Changing an antibody against an Apple domain-containing protein

The starting design is an antibody Fv modelled against an Apple domain-containing protein from Diaporthales, possibly just one domain of it.

Target sequence: MRSILLLASFSAAALAVTSTEANSATCVTSSASSTDTATWTIDYALVDAPVTGTGYDIEPSFVAAYGFNNTMQLSITHDSNATDYASFKCQFACNGNQGCVAFFGRFVNVNTDEENYECLSFKTLLDESSFTTSTSNMAVGGFNKLCS

Starting design: VH: QVQLTESGPGLVAPSQSLSITCTVSGFSLTRSLIHWVRQPPGKGLEWLVVILGNDNKYYNSALKSRLSISKDNSKSQVFLKMNSLQTDDTAMYYCARESPTVYWGQGTTLTVSS VL: DIELTQSPATLSVTPGDSVSLSCRASQSIYKHLHWYQQKSHESPRLLIKYASESVSGIPSRFSGSGSGTDFTLSINSVETEDFGMYFCQQDDRLPYTFGGGTKLEIK

Predicted starting complex, target first:
């Protein structure tokens, strides 16, 4: 029986990897450390970016292993001043996927006529190993489901 | 039970201001998108504004100079104000929650008439 | 802003007929198109979300199709309770916009 460790920062070094399925982490109890803005609330906490800014992406192998195959798209661009709106829509897309515990938002085809926002939903929590800086895409951010 | 209820003045003279309140229950305003939409009698729906859980606001640009939206999370209330009313502002005014599921209030009628 | 053009403006039908209502977007909105029904003196009622997804409590005779710019609401075997106005609405981007509506009326 596989135990799932939290993908976010986690303080308990003695966690038993052989714990029961009922103890597998599917949510986080605190927000990511890279931002502490309490001006808006969603049911998800921001995951620390691997770099300052937007020059990162989700690993293609992580998408293949843990992604849902129903990417949500919006016809907006990185300069649309609508990233808060896009993140709310992505949260709701994840909530609509049974078993979704994390989401990642990005702009693809940046600075082309085909530029759009993509929302990717995930069956497992994100952590720093989920990301890559080898990309031409622009991240909006990754988010892990908060424990209720 | 999710519920949205609009309340407003009913009848207002031209050039006056509209102030209407959406009172919500069964969910938190900090985790929702609340819209205002109006419908003139016998006509289609016109989107006015949204307020996000983080208080960011997006207005219909044709009306932006006359509209303001605010909310009080602790009172579970969203407020719409519109200035310089004219007779063509006569409509049913709805508040609606977009997410996690769509709910509409029953609406409140505004008549702008001398 | 995204313009949504609905056609026809009015459909006159007999109960039992099957009908299709059209909504065309001025630019691609992917599947971010929703269909509403509105009867006299009532709030809008969501029928179909995301172009083709069913909504709990809505009769199965309502279905939607399309993506990009061309969308269709289909009502299989219209019932007397179905007469009223039908609006499409997009939420691909702000501002949200609605179509002008199609009135479904008894012939």
């Amino acid at each position: 029986m596989r135990s799932i460790l939290l993908l976010a920062s986690f303080s308990a070094a003695a966690l038993a990897v052989t714990s029961t399925e009922a103890n597998s982490a599917t949510c986080v109890t605190s927000s990511a450390s890279s931002t502490d803005t309490a001006t808006w609330t969603i049911d998800y906490a921001l995951v620390d970016a691997p770099v300052t800014g937007t020059g990162y992406d989700i690993e293609p192998s992580f998408v293949a292993a843990y992604g849902f195959n129903n990417t949500m798209q919006l016809s907006i661009t990185h300069d649309s001043n609508a990233t808060d709106y896009a993140s709310f829509k992505c949260q709701f897309a994840c909530n609509g996927n049974q078993g979704c515990v994390a989401f990642f938002g990005r702009f693809v085809n940046v600075n082309t006529d085909e530029e759009n926002y993509e929302c990717l939903s995930f069956k497992t929590l994100l952590d720093e190993s989920s990301f890559t800086t080898s990309t031409s895409n622009m991240a909006v951010g990754g988010f892990n489901k908060l424990c209720s | 039970q999710v519920q949205l209820t609009e309340s407003g003045p009913g009848l207002v003279a031209p050039s006056q201001s509209l102030s209407i309140t959406c009172t919500v229950s069964g969910f938190s305003l900090t985790r929702s998108l609340i819209h205002w939409v109006r419908q003139p009698p016998g006509k289609g729906l016109e989107w006015l504004v949204v307020i996000l859980g983080n208080d960011n606001k997006y207005y219909n640009s044709a009306l932006k100079s006359r509209l303001s939206i605010s909310k009080d999370n602790s009172k579970s209330q969203v407020f719409l104000k519109m200035n310089s009313l004219q007779t063509d502002d006569t409509a049913m005014y709805y508040c609606a929650r977009e997410s996690p599921t769509v709910y509409w209030g029953q609406g409140t009628t505004l008549t702008v008439s001398s | 802003d995204i313009e949504l053009t609905q056609s026809p403006a009015t459909l006159s039908v007999t109960p039992g007929d099957s009908v299709s209502l059209s909504c065309r977007a001025s630019q691609s909105i992917y599947k971010h198109l929703h269909w509403y029904q509105q009867k006299s003196h009532e709030s809008p009622r969501l029928l179909i979300k995301y172009a083709s997804e069913s909504v709990s409590g809505i009769p199965s005779r309502f279905s939607g199709s399309g993506s990009g710019t061309d969308f269709t609401l289909s009502i299989n075997s219209v019932e007397t309770e179905d007469f009223g106005m039908y609006f499409c609405q997009q939420d691909d981007r702000l501002p949200y916009t609605f179509g002008g509506g199609t009135k479904l009326e008894i012939k």

Antibody residues carry H: (heavy) or L: (light) and are numbered sequentially along each chain; target residues have no prefix. Every structure and binding effect here is computed rather than measured.

The heavy-chain loops and CDR-L3 meet a helical face bearing D84, Y85, F88, K89 and F92, where H:E98 and L:D91 form salt bridges with K89. CDR-L1 and CDR-L3 also cover the M72–L74 strand and the loop residue S75. Each variant is compared with the working design, the best so far.

1. What happens with L:D92Y and L:Y96V in CDR-L3? L:D92 contacts L74 and S75, hydrogen-bonding to the latter's backbone, while L:Y96 rests on Y85 and bonds to it. Prediction: The variant is a far poorer predicted binder. L:Y92 adds Q73, but L:V96 loses Y85, as does the backbone of L:D91, and L:H32 leaves L74. A weakened hold on Y85 is a plausible cause, though the changes are not separated.

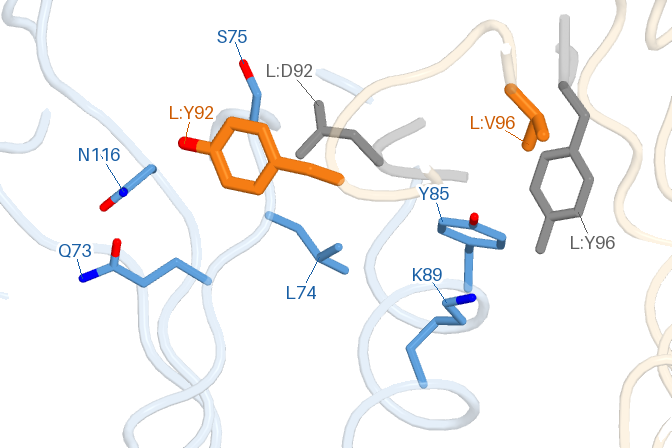
L:D92Y and L:Y96V near Q73, S75 and Y85, with old side chains gray, new ones orange and target residues blue. In every panel, a dashed line is a polar contact in that particular model; a bond that most other predictions lack is treated as absent in the text.

2. How do H:L52M and H:D55V fare in CDR-H2? H:L52 lies against D84 and F88; H:D55 has no stable target contact. Prediction: The pair is far inferior by the score. No reliable binding position emerges. Flexible methionine may fit F88 less snugly, or losing aspartate may disturb the loop.

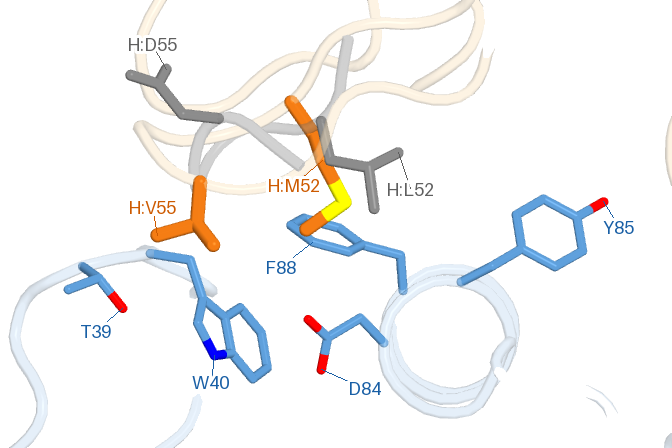
H:L52M and H:D55V near W40, D84 and F88, with the designs overlaid.

3. What does H:L33I do? This CDR-H1 leucine nestles against Y85, F88 and F92. Prediction: The change is expected to be highly damaging. Isoleucine keeps both phenylalanines but misses Y85, suggesting that shape matters here as well as hydrophobicity.

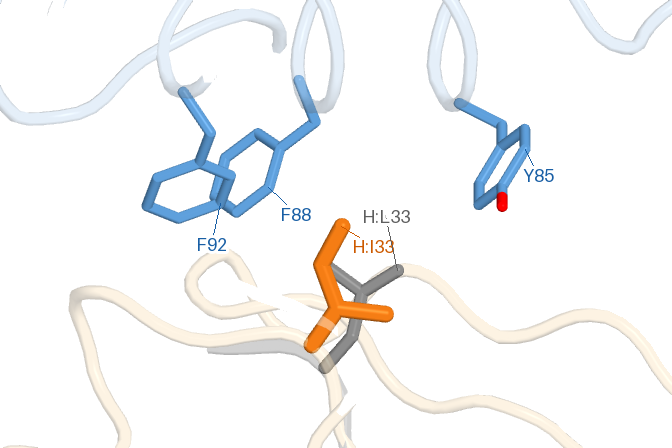
H:L33I beside Y85, F88 and F92.

4. What about H:L33F with H:N56Y? The leucine touches that same aromatic cluster, and H:N56 in CDR-H2 hydrogen-bonds to D84. Prediction: This is a much poorer predicted binder. The antibody docks differently, with H:F33 on M72, L74 and K89, and H:Y56 on G96. The original arrangement may lack room for one or both rings.

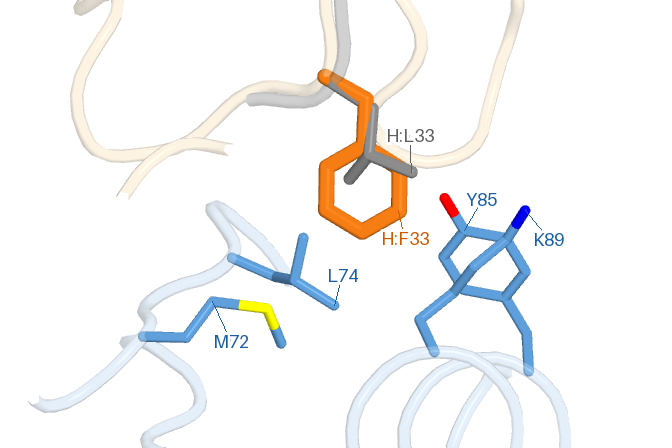
H:L33F with M72, L74, Y85 and K89, with the designs overlaid.

5. What follows from L:D91G? This CDR-L3 aspartate pairs with K89, and its backbone hydrogen-bonds to Y85. Prediction: The variant is far inferior by the score. Its placement becomes uncertain. Glycine removes the charge and may loosen the loop.

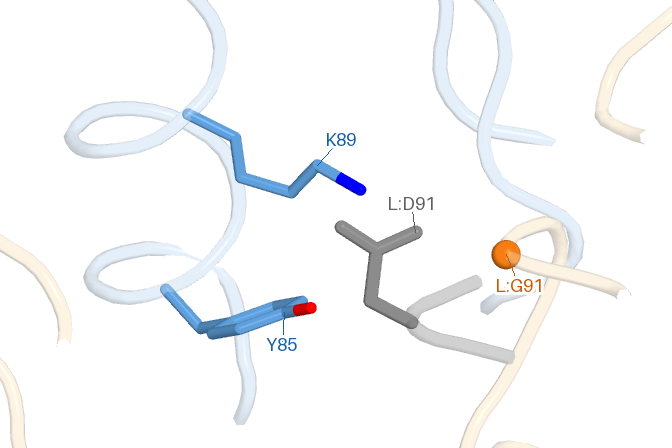
L:D91G beside Y85 and K89.

6. How does L:D91E compare, with a longer acid replacing the partner of K89 and Y85? Prediction: It is computed to be severely damaging. No dependable pose is found although the charge remains, so the carboxylate's exact position probably matters.

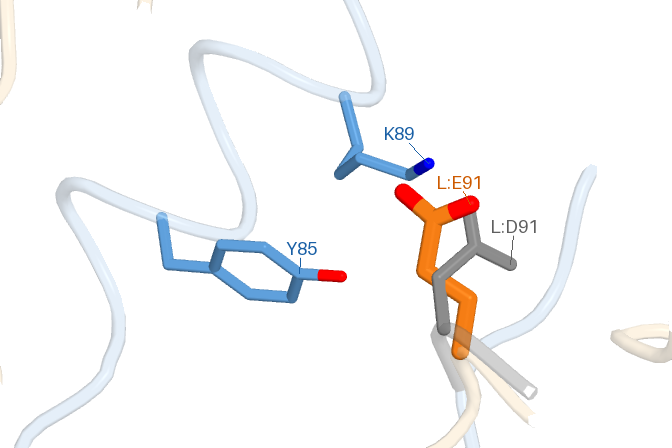
L:D91E near Y85 and K89, with the designs overlaid.

7. What comes of H:N54V with L:D91L? H:N54 in CDR-H2 touches W40 and hydrogen-bonds to D84; L:D91 holds Y85 and K89. Prediction: The variant is a far poorer predicted binder, with no clear docking position. Neither hydrophobic side chain can replace the polar bonds, and the other L:D91 results suggest that change alone could suffice.

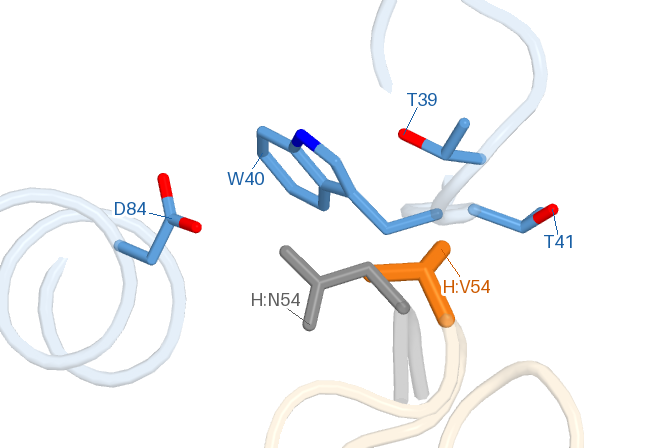
H:N54V near W40 and D84, with the designs overlaid.

8. What is the effect of L:S28Q? This CDR-L1 serine hydrogen-bonds to S75 through its backbone. Prediction: The change is modelled as highly damaging, and the pose is unresolved. The contacts do not explain this, since glutamine has the same backbone groups.

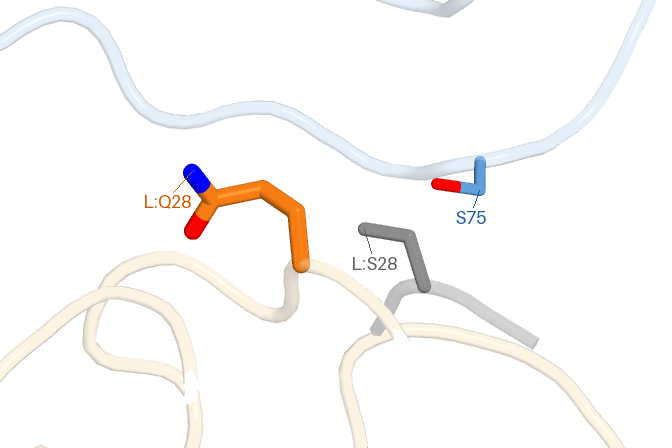
L:S28Q beside S75.

9. How do H:Y58F and L:D91E behave together? H:Y58 in CDR-H2 grazes N81, A82 and D84, while L:D91 engages Y85 and K89. Prediction: The pair is markedly inferior by the score, with no trustworthy pose. L:D91E does this alone, so the value of the tyrosine hydroxyl remains unknown.

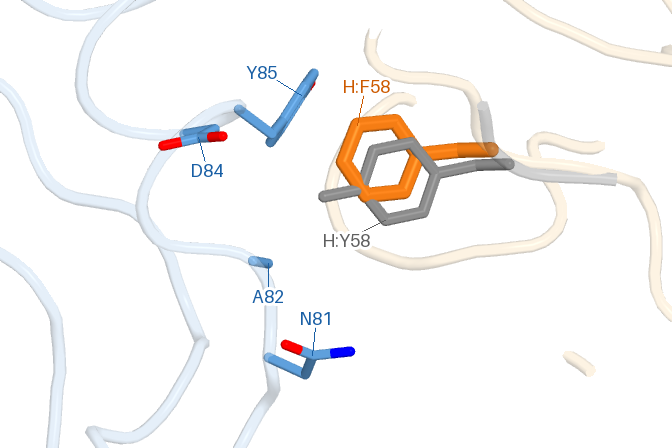
H:Y58F near N81, A82 and D84, with the designs overlaid.

10. What does H:S99G bring? This CDR-H3 serine sits against F92. Prediction: The change is predicted to be advantageous and enters the working design. Glycine only brushes F92, so the gain may come from backbone freedom or from removing a hydroxyl beside a nonpolar ring.

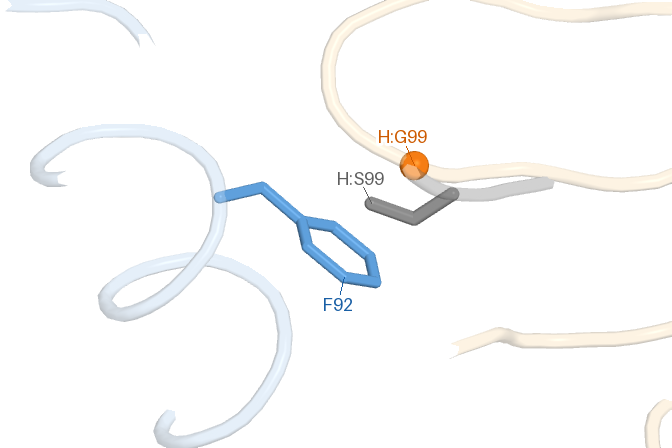
H:S99G beside F92.

11. What happens with H:G53N and L:D92W? H:G53 in CDR-H2 skims F88, and L:D92 hydrogen-bonds to the backbone and side chain of S75. Prediction: The variant is a much poorer predicted binder. The antibody shifts, putting H:N53 on M72 and Q73, with a bond to the Q73 backbone, and L:W92 on F88. Tryptophan may suit the polar S75 site badly, but either change could be responsible.

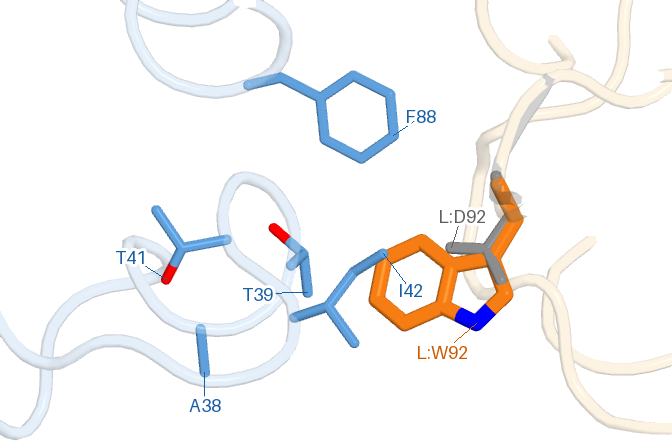
L:D92W with T39, I42 and F88, with the designs overlaid.

12. How does L:L94F fare? This CDR-L3 leucine leans on Y85. Prediction: It is far inferior by the score. Phenylalanine still meets Y85, but H:Y58 loses contact with A82, hinting that the larger ring crowds its neighbours.

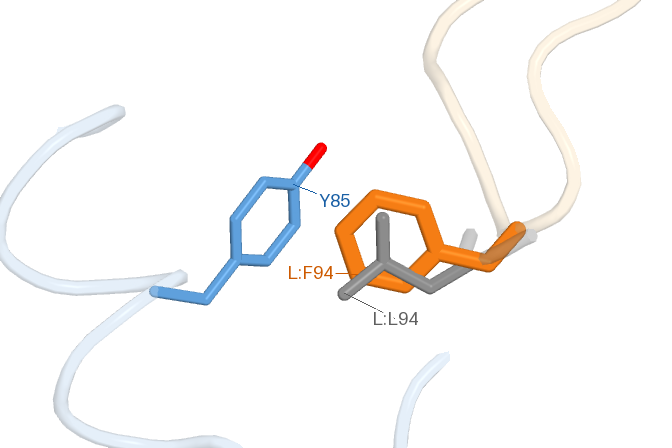
L:L94F beside Y85.

13. What about L:D91Q, which puts an amide at the contact with Y85 and K89? Prediction: The change is expected to be severely damaging. Again no pose is convincing. Glutamine is both longer and neutral, and this site seems to need aspartate's length and charge together.

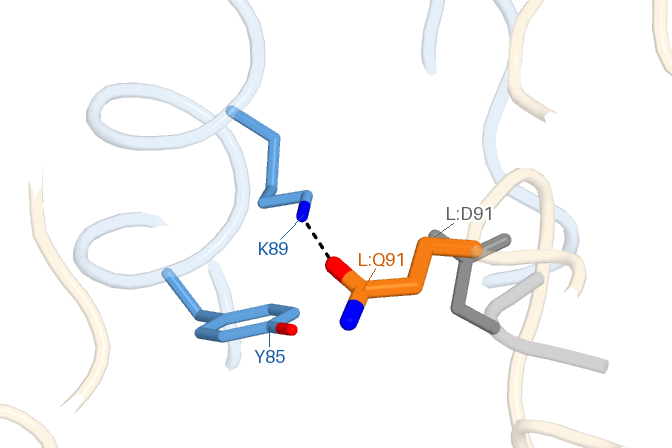
L:D91Q beside Y85 and K89.

14. What do H:S32Y in CDR-H1 and H:P100V in CDR-H3 do? Both old residues make only glancing contact with F92. Prediction: The variant is a better predicted binder and becomes the working design. H:Y32 still only grazes F92, while H:V100 settles against F92, N95 and G96. Wider nonpolar coverage of the helix may help, though neither change is tested alone.

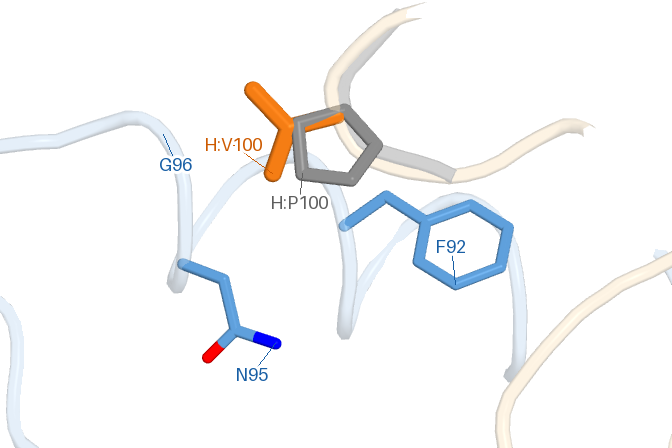
H:P100V beside F92, N95 and G96.

15. What comes of H:G53P with L:H32N? H:G53 lightly touches F88; L:H32 in CDR-L1 rests on M72 and L74 and hydrogen-bonds to the Q73 backbone. Prediction: The pair is superior by the score, and both are carried forward. H:P53 meets I42 and F88, L:N32 keeps only the Q73 bond, and L:D92 gains a backbone-to-backbone bond with S75. Some packing is lost: H:R31 on D43, H:N54 on T39 and H:N56 on D84. Proline may fill a hydrophobic gap, but its share of the gain is unknown.

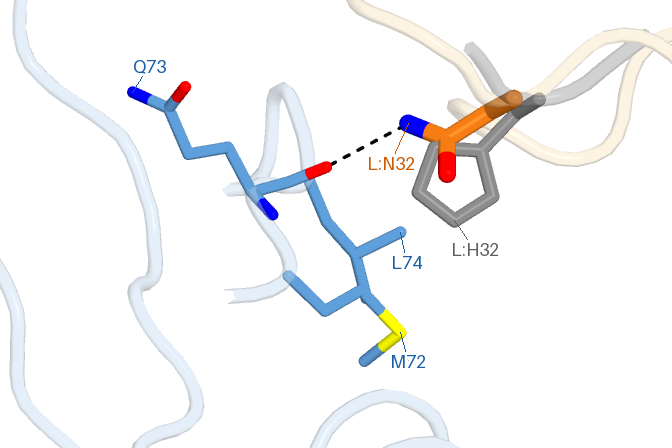
L:H32N beside M72, Q73 and L74.

16. What is the effect of L:R93K? This CDR-L3 arginine hydrogen-bonds to S75. Prediction: The change is predicted to be tolerated, with about the same outcome, and the working design keeps arginine. Lysine touches S75 without the bond, which therefore seems dispensable.

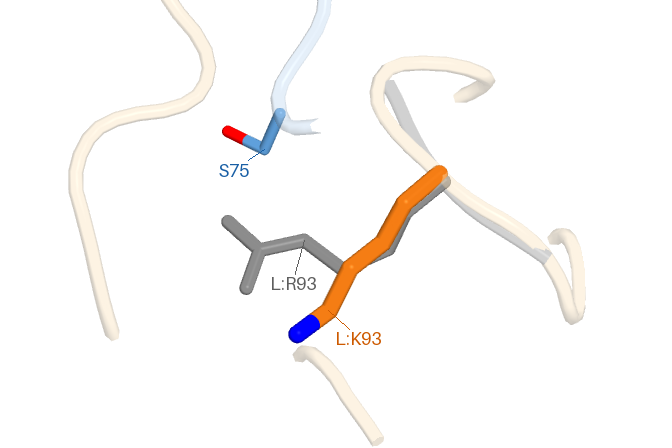
L:R93K beside S75.

The best design overall is variant 15, carrying H:S32Y, H:G53P, H:S99G, H:P100V and L:H32N. It is a far better predicted binder than the start, with a confidently modelled interface.

Final design: VH: QVQLTESGPGLVAPSQSLSITCTVSGFSLTRYLIHWVRQPPGKGLEWLVVILPNDNKYYNSALKSRLSISKDNSKSQVFLKMNSLQTDDTAMYYCAREGVTVYWGQGTTLTVSS VL: DIELTQSPATLSVTPGDSVSLSCRASQSIYKNLHWYQQKSHESPRLLIKYASESVSGIPSRFSGSGSGTDFTLSINSVETEDFGMYFCQQDDRLPYTFGGGTKLEIK

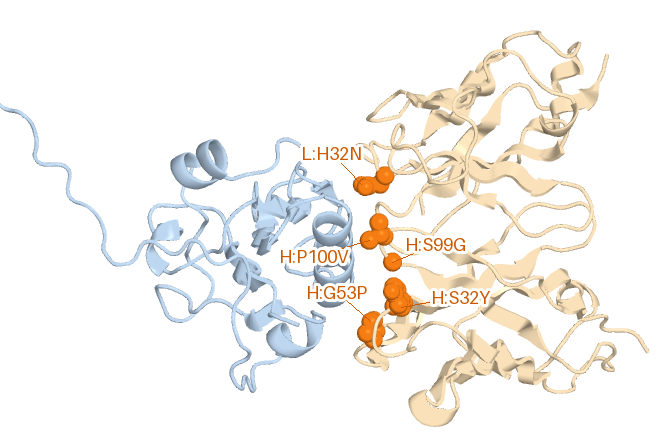
The whole final complex, with the target pale blue, the binder pale orange and side chains that differ from the start as orange spheres.

For this target, the predictions favor a close fit around Y85, F88 and F92, with leucines at H:33, H:52 and L:94 and tyrosine at L:96. K89 is best met by aspartate at L:91, with H:E98 alongside. The favored design offers D84 hydrogen bonds from H:N54, H:N56 and H:Y58, and meets Q73 and S75 with small polar residues, L:N32 and L:D92. It also keeps serine at L:28, while L:93 accepts arginine or lysine.

Predicted gains come with glycine at H:99 and, within paired changes, compact nonpolar residues facing I42 and F88 (H:P53) or N95 and G96 (H:V100). The predictions argue against replacing L:D91, even with glutamate, against reshaping H:L33, and against bulky rings at L:94 or, less certainly, L:92.